A tyrosine on a helix of FliJ, a flagellar protein from Bacillota, marks the site discussed here. To one side of it lie two leucines and a methionine, and around it are two asparagines and a glutamate. The binder is a 66-residue minibinder. All structures are computed, and the effect of each substitution is inferred from the modelled interface rather than measured.

Target sequence: MEAFKFSLNRVRNYKSQVLDKEKKVLGTLQRKRDEILEKVETLEKYRDDKIAELSFKQQKGATMSELLSFNYLIENARLQIQAALLELYKAEEEVEAQRQVVITVYQEKTGMDKLEEKQVEEYRLLEAKSAENEIMQVISNRMADKSRNSNSISGIA

Starting binder sequence: SLLEMRKESIEKKGKENGYSDKQIKQMLDALDNFVKDNGGAEDSDKVLVFYLALMKIIKSGVKFKD

The binder's third helix makes most of the starting contacts. Its Val49, Phe50 and Ala53 surround the target's Tyr72, joined by Phe34 from the second helix. Further along, the binder's Leu54, Ile57 and loop residue Phe64 cover the target's Leu68, Leu67 and Met64. Each mutant changes one binder residue and is compared with the working design, the best sequence up to that point.

Val49Gly is predicted to bind far more weakly. Valine rests against the target's Tyr72, Glu75 and Asn76, whereas with glycine the model finds no reliable placement for the binder. Losing the whole side chain probably removes needed packing, and glycine may also loosen the helix.

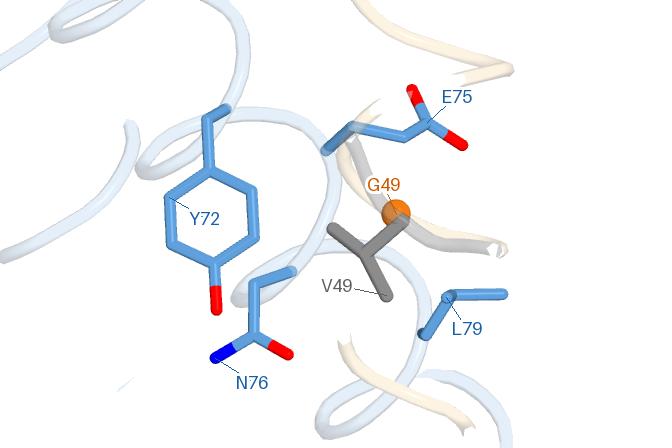
Val49Gly is shown near Tyr72, Glu75, Asn76 and Leu79, with the old side chain in gray, the new residue in orange and the target's residues in blue. Each close-up shows one of several predicted models, with close polar atoms joined by dashes; a bond that most other predictions lack is treated as absent in the text.

Val49Ala is expected to help. Alanine keeps all three of valine's partners, and two contacts appear elsewhere: the binder's Leu48 meets the target's Leu79, and the binder's Lys56 forms a salt bridge with Glu75. A methyl group may supply enough packing while letting the helix settle more comfortably than branched valine does. Ala49 enters the working design.

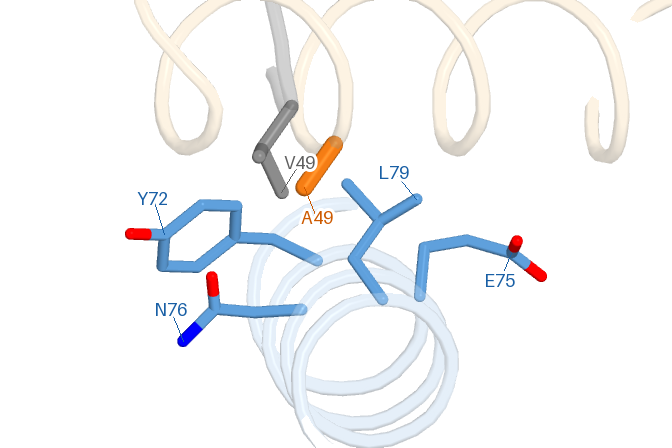
Val49Ala is shown with the target's Tyr72, Glu75, Asn76 and Leu79.

Lys46Asp is predicted to diminish binding. Lysine only grazes the target's Tyr72 and Asn76, while aspartate hydrogen-bonds to both, and a contact between the binder's Met27 and the target's Met64 disappears. The new bonds may not repay the cost of bringing a negative charge to a helix face that already carries the target's Glu75. Lys46 stays.

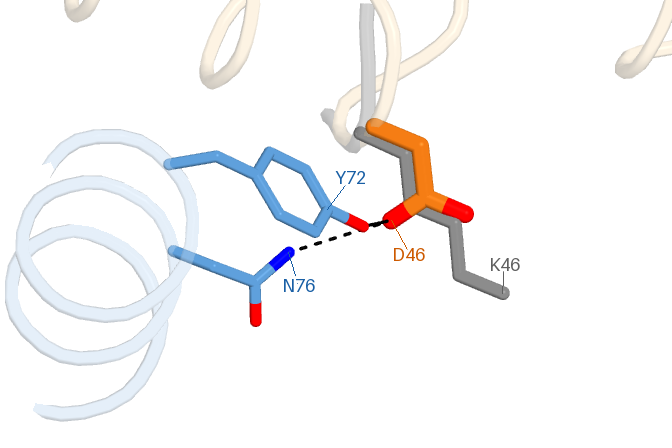
Lys46Asp is shown beside the target's Tyr72 and Asn76.

For Phe64Trp, the predicted effect is positive. Both rings lie on the target's Met64 and Leu67, and the larger indole plausibly covers this hydrophobic patch more fully. The binder's Ile57 also picks up contact with the target's Asn71. The gain comes even though the binder's Met27 leaves Met64 and its Lys65 loses both packing and a backbone hydrogen bond with the target's Gly61. Trp64 is carried forward.

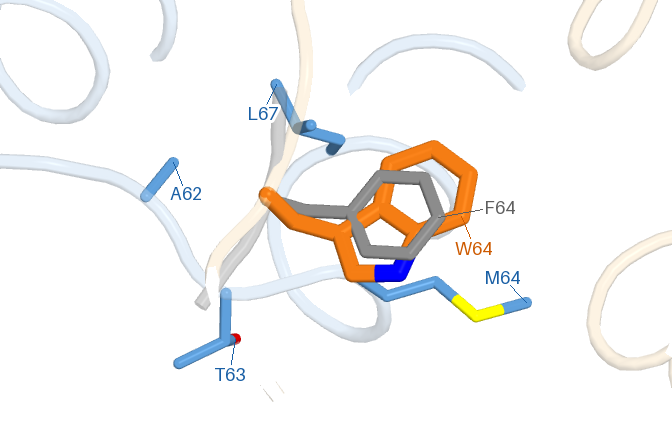
Phe64Trp is shown with the target's Ala62, Thr63, Met64 and Leu67.

Ala53Gln is expected to hurt badly. Alanine sits against the target's Asn71 and Tyr72, and with glutamine the complex can no longer be modelled with confidence. There is probably too little room between the helices for a long side chain, even one that could hydrogen-bond to asparagine. The substitution is dropped.

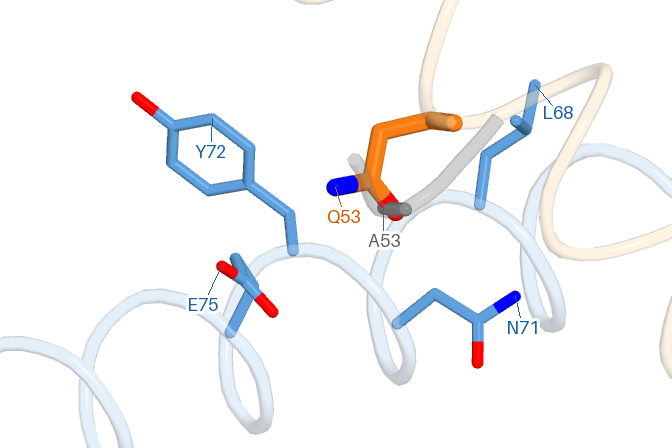
Ala53Gln is shown among the target's Leu68, Asn71, Tyr72 and Glu75.

Lys46Arg is predicted to be neutral. Arginine turns lysine's glancing contact with the target's Tyr72 into a hydrogen bond and keeps the positive charge. A bond at the rim of an interface competes with water, which may be why it adds nothing. The working design keeps lysine.

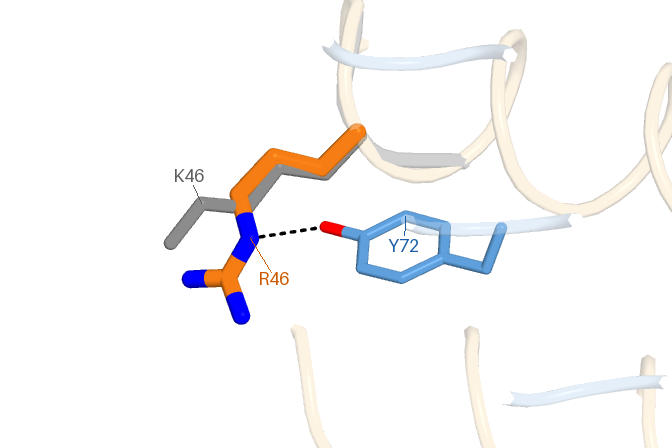
Lys46Arg is shown next to the target's Tyr72.

Ala53Gly is predicted to boost binding. Alanine's packing against the target's Asn71 and Tyr72 gives way to only faint contact with Asn71 and Glu75, so direct contacts do not explain the gain. One inference is that even a methyl group crowds this spot, and that removing it lets the neighbouring side chains fit better. Gly53 joins Ala49 and Trp64 in the working design.

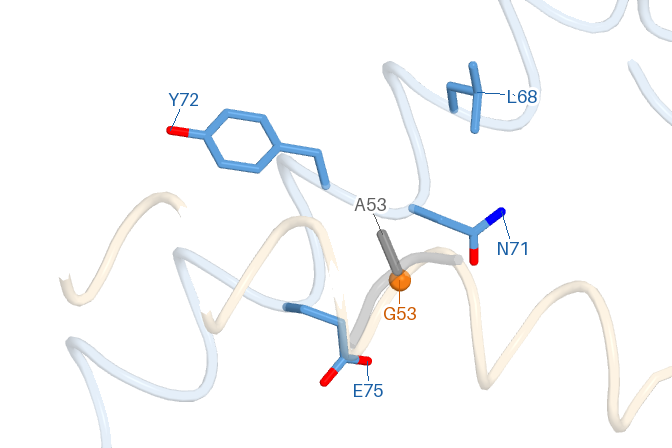
Ala53Gly is shown with the target's Leu68, Asn71, Tyr72 and Glu75.

Gly53Met is predicted to be strongly deleterious. Where glycine just brushes the target's Asn71 and Glu75, methionine leaves the binder without a dependable bound position. Polar glutamine and hydrophobic methionine fare alike here, which points to size as the problem. Gly53 is retained.

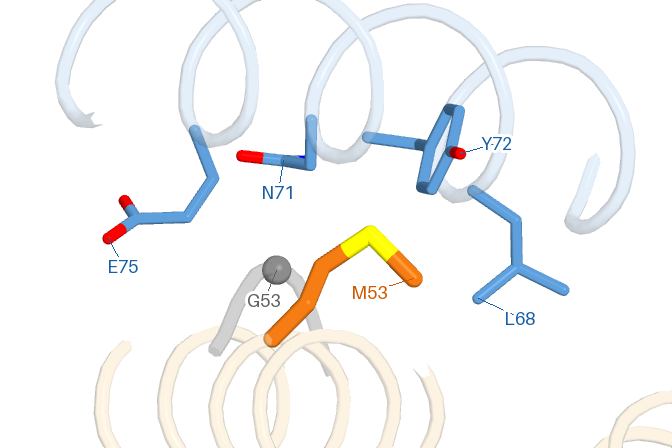
Gly53Met is shown facing the target's Leu68, Asn71, Tyr72 and Glu75.

Lys56Ser leaves predicted binding about the same. Lysine lies against the target's Glu75 and forms a salt bridge with it, but is also close to the positively charged Arg78. Serine gives up both the attraction and the repulsion, keeping only light contact with Asn71 and Glu75. The two losses may roughly cancel, and Lys56 stays.

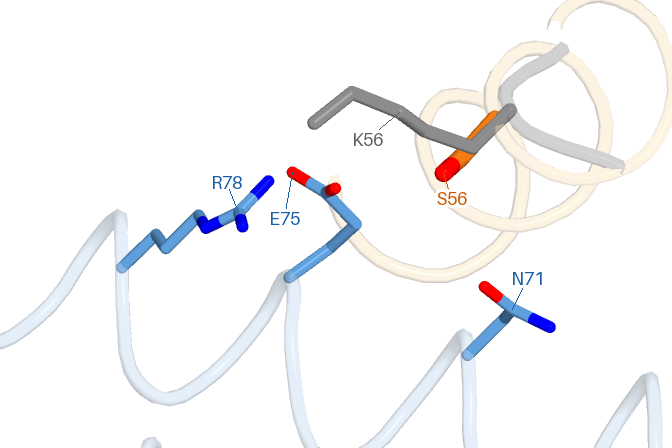
Lys56Ser is shown with the target's Asn71, Glu75 and Arg78.

Asn17Lys is expected neither to help nor to hurt. This position is on the binder's first helix, and neither residue makes lasting contact with the target, so the added charge has no evident partner. It is not carried forward.

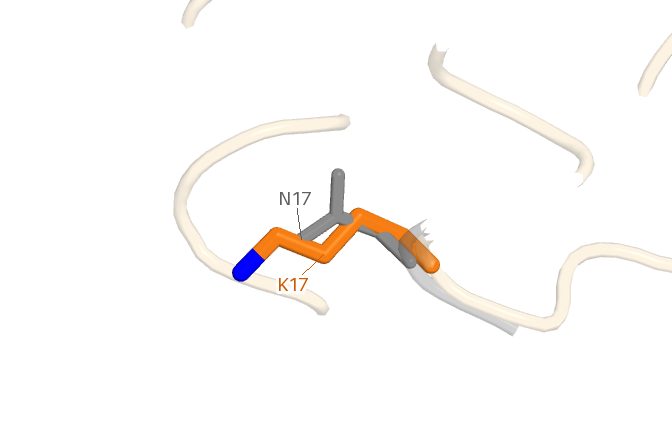
Asn17Lys is shown with no target residue close enough to be drawn.

For Asp45Asn, the predicted effect is negligible. Aspartate, near the start of the third helix, skims the target's Leu79, and asparagine skims both Leu79 and Asn76. Removing a charge seems to matter little at such a loose contact, and Asp45 remains.

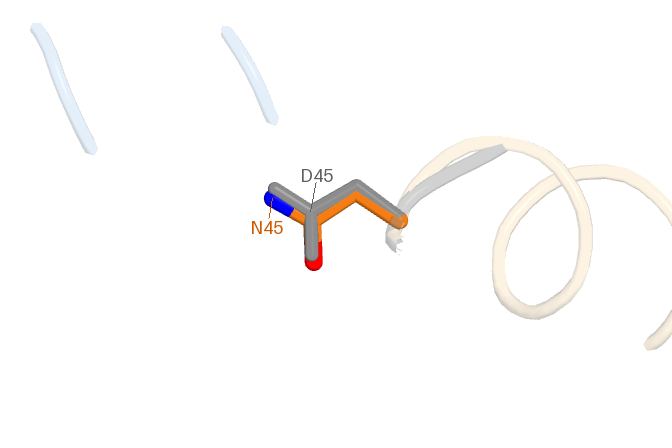
Asp45Asn is shown with no target residue near enough to appear.

Lys36Ala is predicted to be neutral. Neither the long, charged lysine nor the small alanine engages the target steadily from this spot on the second helix. The working design is unchanged.

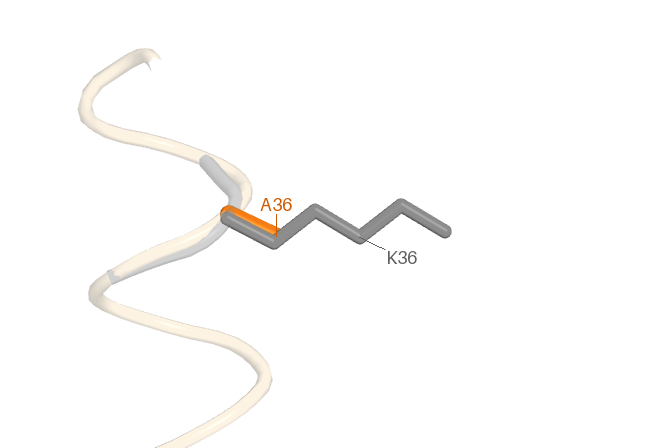
Lys36Ala is shown with no target residue within drawing range.

Phe50Tyr is predicted to bind about as tightly as the working design. Phenylalanine touches the target's Leu68 and Tyr72, while tyrosine keeps only Tyr72. The shared aromatic ring may be what counts, though the contacts do not show why losing Leu68 costs so little. Phe50 is kept.

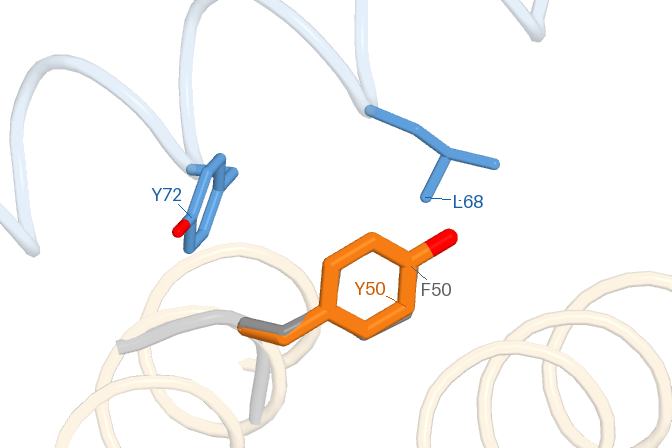
Phe50Tyr is shown with the target's Leu68 and Tyr72.

Val62Ile makes no real difference to predicted binding. From the loop after the third helix, both side chains rest on the target's Leu67. Isoleucine's extra carbon finds no new partner, and valine stays.

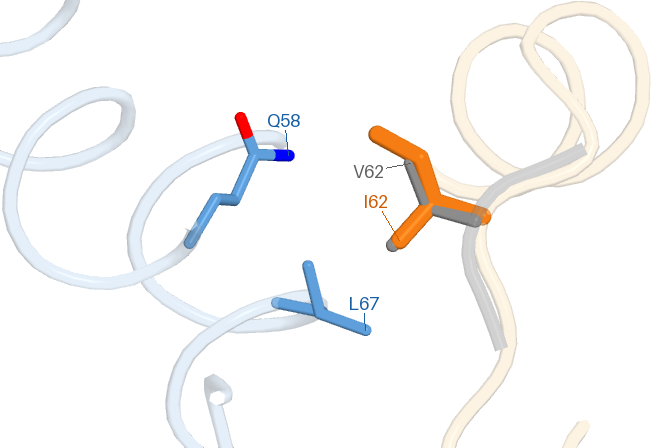
Val62Ile is shown near the target's Gln58 and Leu67.

With Leu48Met, binding is expected to hold steady. Methionine takes over leucine's contact with the target's Leu79, suggesting that either hydrophobic chain can serve at this end of the site. Leu48 remains in place.

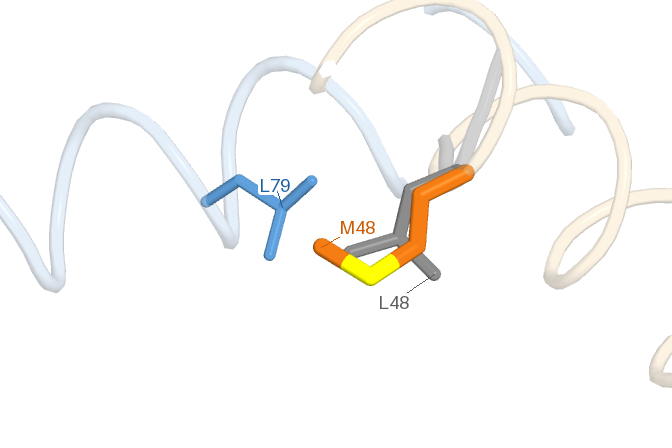
Leu48Met is shown beside the target's Leu79.

Lys46Asn is predicted to be neutral. In place of lysine's slight touch on the target's Tyr72, asparagine hydrogen-bonds to Tyr72 and Asn76. Aspartate reaches the same two partners and is predicted to hurt, so its negative charge is the likelier cause of that penalty. Extra hydrogen bonds from this position bring no predicted gain, and Lys46 is retained.

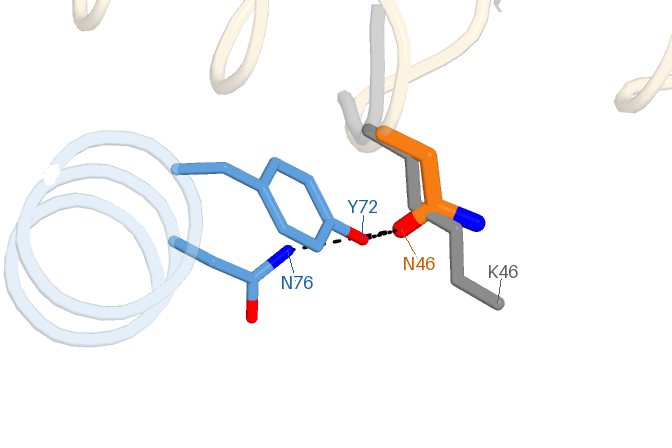
Lys46Asn is shown with the target's Tyr72 and Asn76.

Val62Thr has little predicted effect. Threonine has nearly the shape of valine and keeps the contact with the target's Leu67. Its hydroxyl is tolerated, perhaps because the loop is partly exposed to water. The working design keeps Val62.

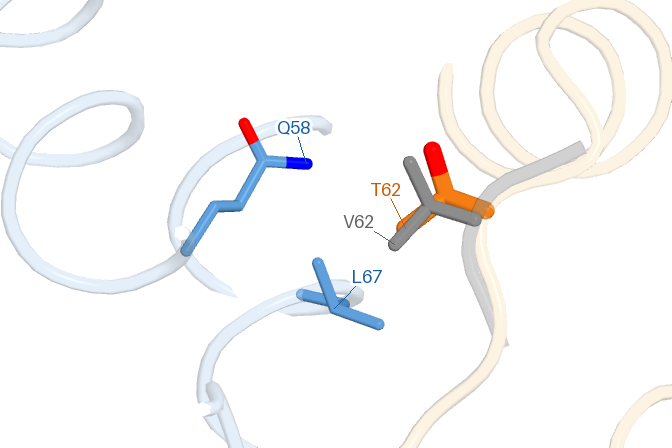
Val62Thr is shown near the target's Gln58 and Leu67.

Asp45Gly is expected to leave binding unchanged. Glycine, like aspartate, makes only marginal contact with the target's Leu79, so the side chain here appears to contribute little. The substitution is not adopted.

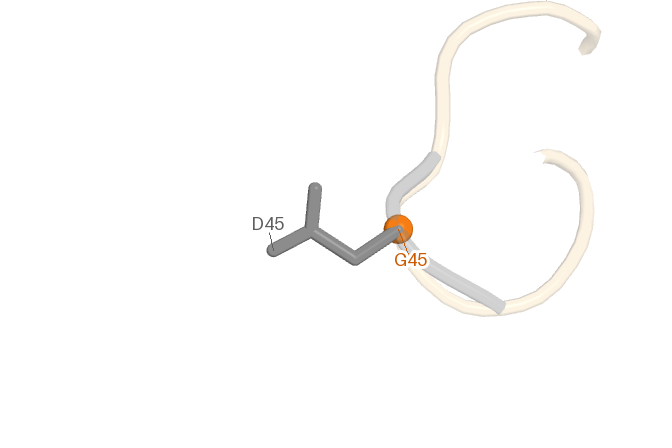
Asp45Gly is shown with no target residue close enough to be drawn.

The best design overall is Val49Ala+Ala53Gly+Phe64Trp. It is predicted to bind far more tightly than the starting binder, and its interface is modelled with confidence.

Final binder sequence: SLLEMRKESIEKKGKENGYSDKQIKQMLDALDNFVKDNGGAEDSDKVLAFYLGLMKIIKSGVKWKD

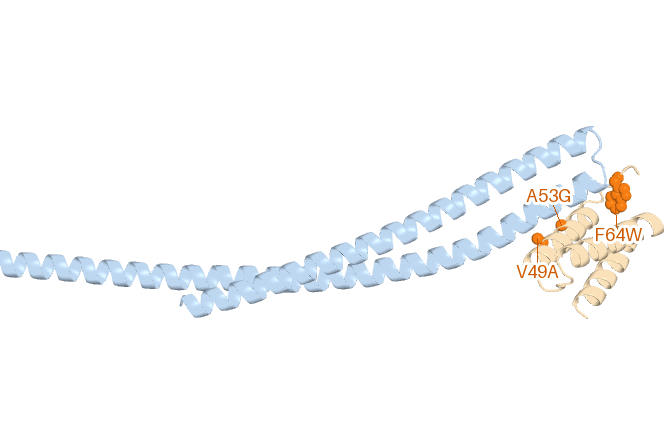
The whole final complex is shown with the target in pale blue, the binder in pale orange and the side chains that differ from the start as orange spheres.

Against this site on FliJ, the predictions favor a binder helix with very small residues where it passes the target's Asn71, Tyr72 and Glu75. Binder position 49 does best with alanine, which outperforms valine, while glycine is strongly disfavored. Position 53 does best with glycine, and long side chains such as glutamine or methionine should be avoided there.

Around these small residues, the modelled interface is carried by larger hydrophobic ones. The binder's Phe34 and an aromatic ring at position 50 meet the target's Tyr72, Leu54 and Ile57 cover Leu68 and Leu67, and leucine or methionine at position 48 reaches Leu79. The binder's Gln26 touches Met64 and its Leu52 touches Glu75, although these two, like positions 34, 54 and 57, are not varied here. Over the target's Met64 and Leu67, the predictions prefer tryptophan to phenylalanine at binder position 64.

The edges are more permissive. Binder positions 17, 36, 45, 56 and 62 accept the substitutions tried with little predicted change, and neither the salt bridge from position 56 nor added hydrogen bonds from position 46 give a clear advantage. At position 46, the predictions favor a positive or uncharged side chain over aspartate.